The target is a putative lactoylglutathione lyase of the glyoxalase/bleomycin resistance protein/dioxygenase superfamily, from Deinococcaceae.

Target sequence: MLRALETCLYADDLALAEPFYTEVLGLTLHSKVAGRHLFYQLEGSMLLIFSPAGLAQTNGVPSHSGKAGGHACLAIARDQTDGWEARLISHGLEVTRYAWGDRGESLYFHDPAGNVLELAPPSIWGILDA

Starting nanobody sequence: EVQLVESGGGLVQPGGSLRLSCAASDYSFSFNVMGWYRQAPGKGREFVAAISSRGSTDYADSVKGRFTISRDNSKNTVYLQMNSLRAEDTAVYYCAAGSYRSGGKKYWGQGTQVTVSS

Every structure and binding outcome here is a computed prediction, with no measurement behind it.

## Step 1: Tyr100 in CDR3

Does changing the binder's tyrosine 100 to leucine (numbering sequentially along each chain) help or hurt? It is predicted to hurt badly.

Tyr100 lies against the target's Leu16, Phe20, Val24 and Pro112, and hydrogen-bonds to the backbone of Leu16 and Phe20. With leucine, the binder cannot be placed reliably. Leucine is hydrophobic too, so the site probably needs tyrosine's broad ring, its hydroxyl, or both. The starting design remains the running best.

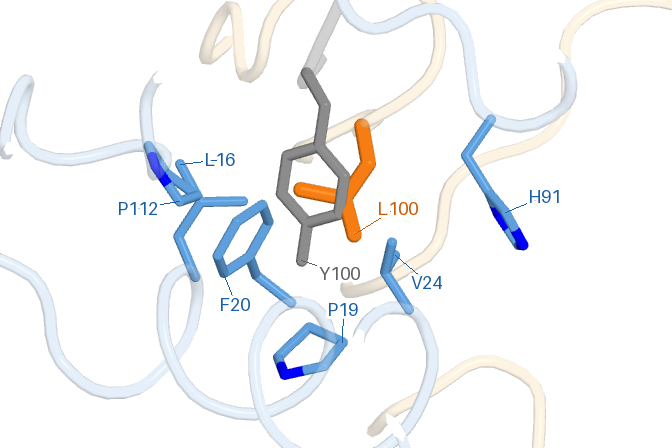
Tyrosine 100 to leucine, with the old side chain gray, the new one orange, and target residues including Leu16, Phe20, Val24 and Pro112 blue. In every panel, a dashed line is a polar contact in that particular model; the discussion ignores those that don't recur across predictions.

## Step 2: Ser52 in CDR2

Would the serine 52 to threonine variant outcompete the running best? No, it would be expected to lose.

Ser52 touches the target's helical Pro19 and hydrogen-bonds to Glu23. Threonine keeps both interactions and presses closer to Glu23. Elsewhere, the binder's Ser56 gains a hydrogen bond to Glu23, while its Tyr100 loses its packing against Leu16. The added methyl may shift the binder on the helix. Serine stays.

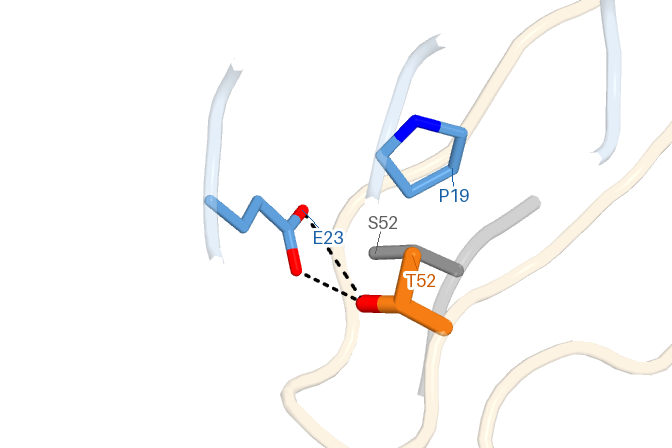
Serine 52 to threonine, beside the target's Pro19 and Glu23.

## Step 3: Val33 in CDR1

What is the expected outcome of valine 33 to isoleucine? Binding is likely impaired relative to the running best.

Both side chains rest on the target's Leu16 and Pro19. Again, the binder's Ser56 gains a hydrogen bond to Glu23 and its Tyr100 stops packing against Leu16. Valine seems to fill this space already, so extra bulk may only disturb its neighbours. Valine is kept.

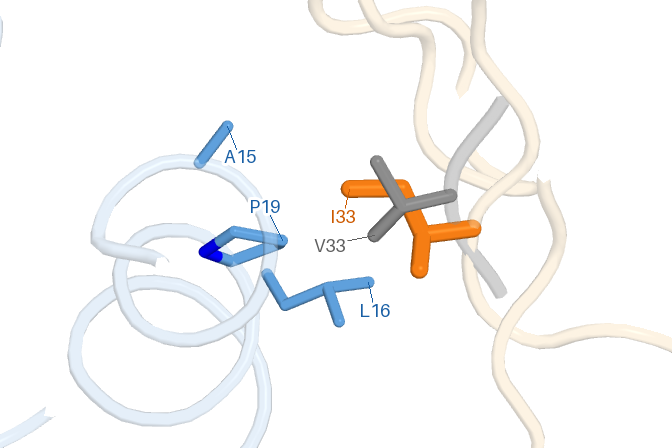
Valine 33 to isoleucine, near the target's Ala15, Leu16 and Pro19.

## Step 4: Asp58 in CDR2

Does aspartate 58 to lysine make binding tighter, looser or the same? Much looser, by prediction.

Asp58 forms a salt bridge with Lys32 on a target strand, though it also sits near the like-charged Glu18. The lysine variant has no dependable binding position. Reversing the charge could suit Glu18, but it would turn attraction to Lys32 into repulsion, which probably matters more. The replacement is dropped.

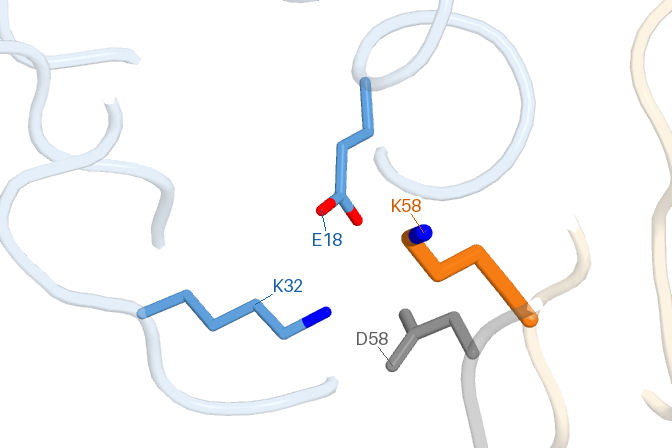
Aspartate 58 to lysine, with the target's Glu18 and Lys32.

## Step 5: Gly98 in CDR3

Is the glycine 98 to tyrosine variant a stronger binder? Yes, it is predicted to be stronger.

Glycine, with no side chain, only grazes the target's Leu16. Tyrosine lies against both Leu16 and Pro112, plausibly covering hydrophobic surface that was underused. The binder's Tyr100 gives up its packing with Leu16 and its hydrogen bonds to the Leu16 and Phe20 backbone, but reaches His91 and Leu93. The binder's Ser56 also gains a hydrogen bond to Glu23. This variant becomes the running best.

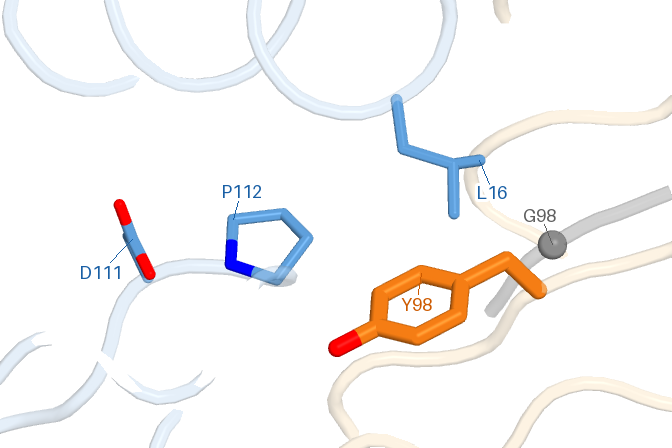
Glycine 98 to tyrosine, near the target's Leu16, Asp111 and Pro112.

## Step 6: Lys106 in CDR3

Would ordering lysine 106 to arginine give you a better binder? No, the prediction is for a roughly equivalent one.

Lys106 forms a salt bridge with Asp13 in a target loop and touches Leu16. Arginine keeps the salt bridge without the Leu16 contact, suggesting that positive charge matters more here than shape. The running best keeps lysine.

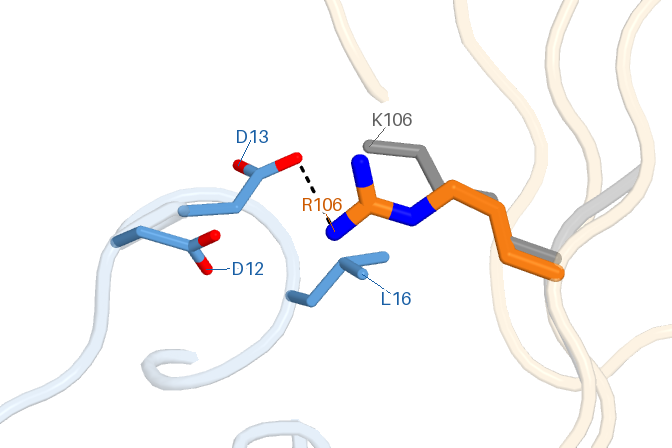
Lysine 106 to arginine, near the target's Asp12, Asp13 and Leu16.

## Step 7: Asp58 in CDR2

Does aspartate 58 to glutamate help or hurt? It hurts the predicted binding.

Glutamate preserves both the salt bridge to the target's Lys32 and the unfavorable closeness to Glu18, so the contacts do not explain the decline. Its longer, more flexible side chain may fit less well between the two. Aspartate stays.

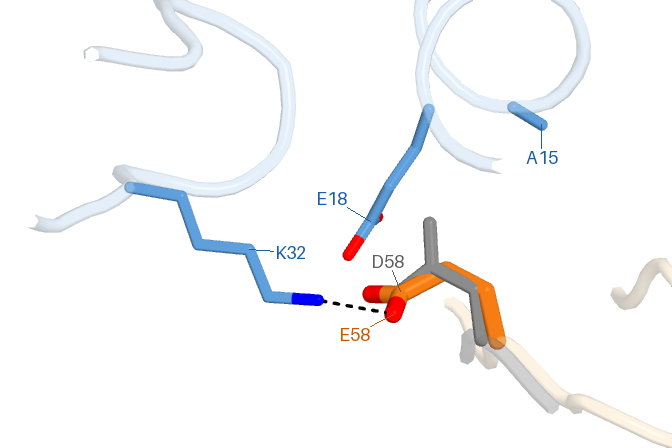
Aspartate 58 to glutamate, with the target's Ala15, Glu18 and Lys32.

## Step 8: Ser52 in CDR2

Would the serine 52 to aspartate variant outcompete the running best? No, it is expected to lose by a wide margin.

Serine's hydroxyl can donate a hydrogen bond to the target's Glu23, whereas aspartate would bring one negative charge up to another. No convincing complex emerges. Together with the threonine result, this suggests a position that needs to be both small and uncharged, and serine is retained.

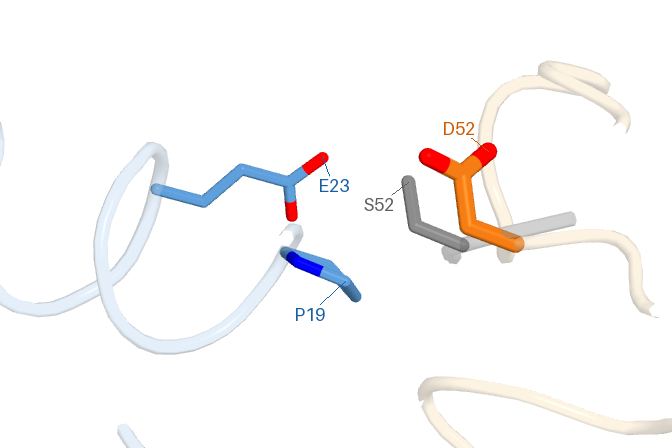
Serine 52 to aspartate, beside the target's Pro19 and Glu23.

## Step 9: Asn32 in CDR1

What outcome should we expect from asparagine 32 to valine? Binding is likely to be severely impaired.

The binder's Asn32 only brushes the target's His91, and valine makes no lasting contact at all. So small a change in contacts hardly explains the loss. Asparagine's polar amide may support the shape of CDR1 or suit the nearby target backbone. It stays.

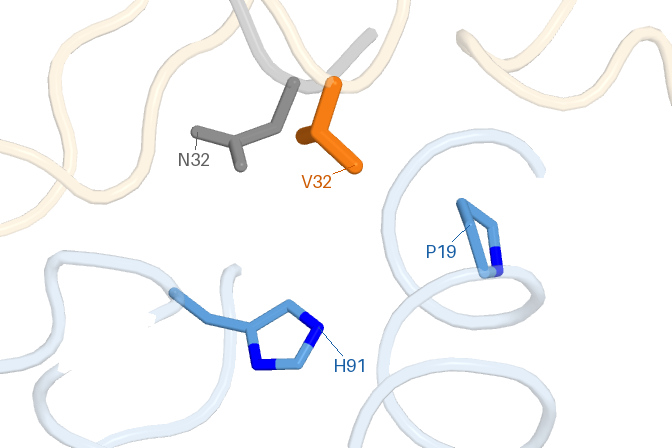
Asparagine 32 to valine, near the target's Pro19 and His91.

## Step 10: Asn32 in CDR1

Is binding tighter, looser or the same with asparagine 32 to leucine? The computed verdict is far looser.

The light touch on the target's His91 gives way to a binder with no reliable placement. Leucine is close to asparagine in size but, like valine, has no side-chain group for hydrogen bonding, so polarity may be what both lack. The running best is unchanged.

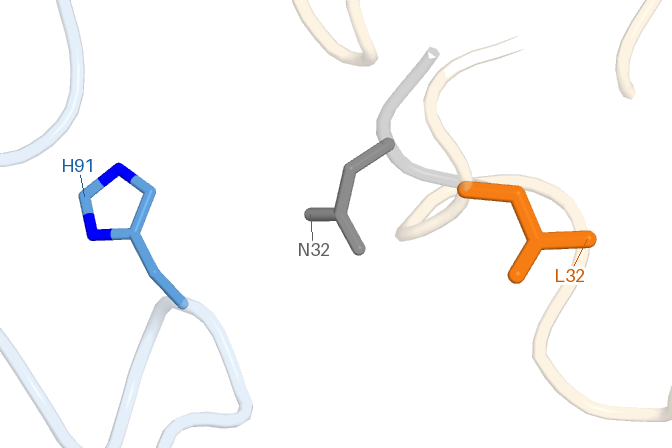
Asparagine 32 to leucine, beside the target's His91.

## Step 11: Tyr100 in CDR3

Does tyrosine 100 to arginine give a stronger binder? No, it is modelled as much weaker.

In the running best, Tyr100 nestles among the target's Phe20, Val24, His91 and Leu93. With arginine, the complex becomes uncertain. A flexible, charged side chain probably suits this largely hydrophobic pocket poorly and, like leucine, offers no aromatic ring. Tyrosine remains.

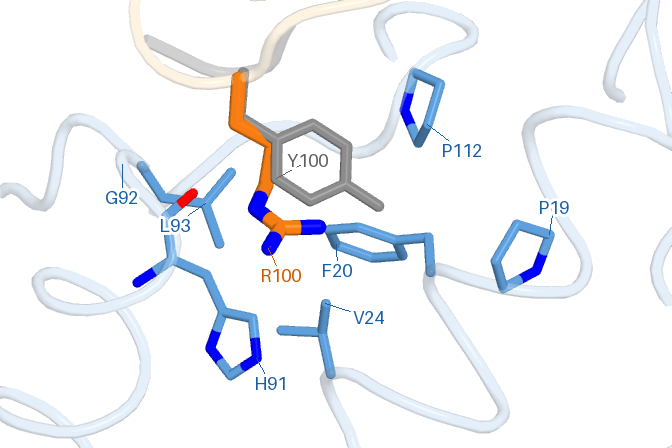
Tyrosine 100 to arginine, with the variant laid onto the earlier design's pose near the target's Phe20, Val24, His91 and Leu93.

## Step 12: Ser28 in CDR1

Would serine 28 to threonine be a better binder to order? No, it is expected to bind about as well.

Neither side chain engages the target consistently, which probably explains why the added methyl makes little difference. Serine is left in place.

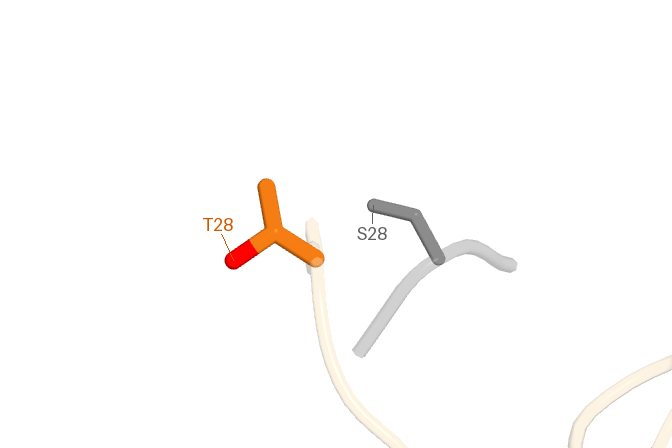
Serine 28 to threonine, with no target residue close enough to be drawn.

## Step 13: Tyr98 in CDR3

Does tyrosine 98 to arginine help or hurt? It is computed to hurt greatly.

Arginine keeps contact with the target's Leu16 and forms a salt bridge to Asp12, but lets go of Pro112. The binder's Tyr100 leaves His91, picks up Pro112 and regains its hydrogen bond to the Phe20 backbone. The new salt bridge apparently cannot pay for placing a charge against a hydrophobic patch. The replacement is not kept.

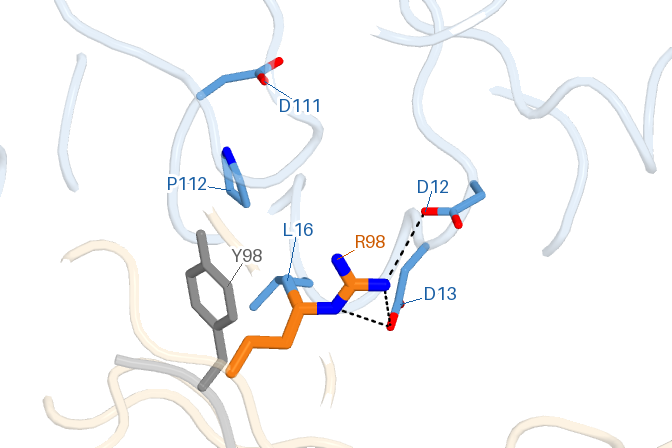
Tyrosine 98 to arginine, near the target's Asp12, Leu16 and Pro112.

## Step 14: Tyr98 in CDR3

Would the tyrosine 98 to valine variant outcompete the running best? Yes, it is predicted to.

Valine covers the target's Leu16 and Pro112 as tyrosine does, with less bulk. The binder's Tyr37 now reaches Leu16, and its Tyr100 recovers the Phe20 backbone hydrogen bond and touches Pro112. Its Ser56 loses the bond to Glu23, and its Arg101 no longer packs against Gly92.

Tyr100 makes the same gains with arginine at position 98, so they are not enough on their own. More likely, a compact hydrophobic side chain fills the gap while leaving its neighbours room. This is the new running best.

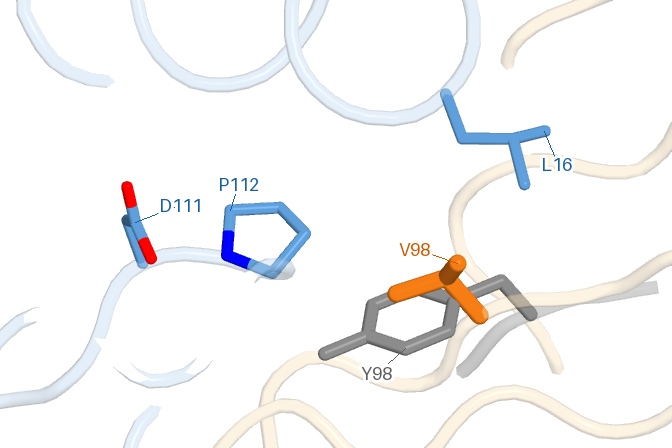
Tyrosine 98 to valine, near the target's Leu16, Asp111 and Pro112.

## Step 15: Arg101 in CDR3

How is arginine 101 to leucine expected to compare with the running best? Binding is likely to be far worse.

The backbone of Arg101 hydrogen-bonds to that of the target's Gly92. Leucine preserves this bond and adds packing against Gly92, so the contacts leave the loss unexplained. Arginine's charge may suit this acidic target, whose Glu94 is nearby. Arginine stays.

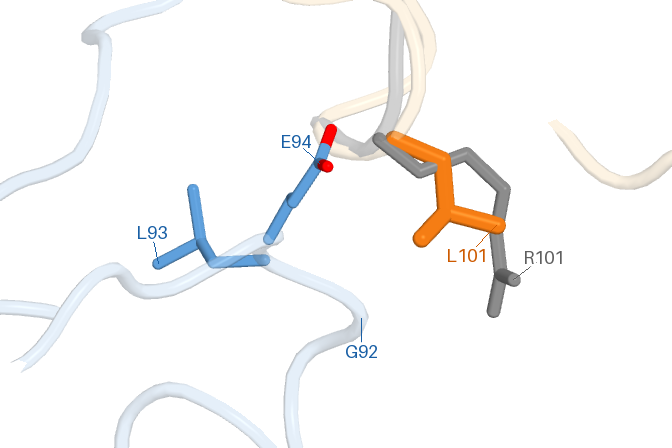
Arginine 101 to leucine, beside the target's Gly92, Leu93 and Glu94.

## The resulting design

The best design overall comes from step 14 and differs from the start only by glycine 98 to valine. It is predicted to bind far better than the start, with a confidently modelled interface.

Final sequence: EVQLVESGGGLVQPGGSLRLSCAASDYSFSFNVMGWYRQAPGKGREFVAAISSRGSTDYADSVKGRFTISRDNSKNTVYLQMNSLRAEDTAVYYCAAVSYRSGGKKYWGQGTQVTVSS

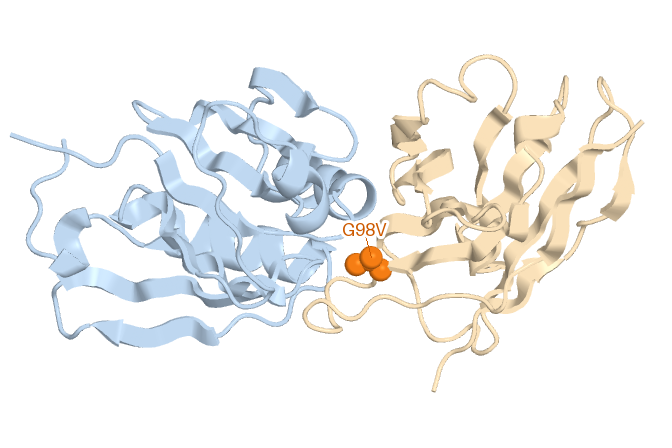
The whole final complex, with the target pale blue, the binder pale orange and the changed side chain, Val98, as orange spheres.

## What this target wants

The predictions favor a closely fitted hydrophobic core. On the binder, that means valine at 98 against the target's Leu16 and Pro112, valine at 33 against Leu16 and Pro19, and tyrosine at 100 among Phe20, Val24, Leu93 and Pro112, hydrogen-bonded to the Phe20 backbone.

Around this core, they favor a small hydroxyl at binder position 52 for the target's Glu23, a short acid at 58 for Lys32, and lysine or arginine at 106 for Asp13. The binder's Asn32 and Arg101, which in the final model hydrogen-bond to the backbone of His91 and Gly92 respectively, are best retained. Its framework residues Tyr37 and Arg45 also engage Asp13, while Phe47 meets Ala15 and CDR2's Arg54 meets Glu23, though none of these was varied.

The predictions argue against extra bulk at binder positions 33 and 52, an acid at 52, a longer or positive side chain at 58, arginine at 98 or 100, and aliphatic replacements at 32, 100 or 101.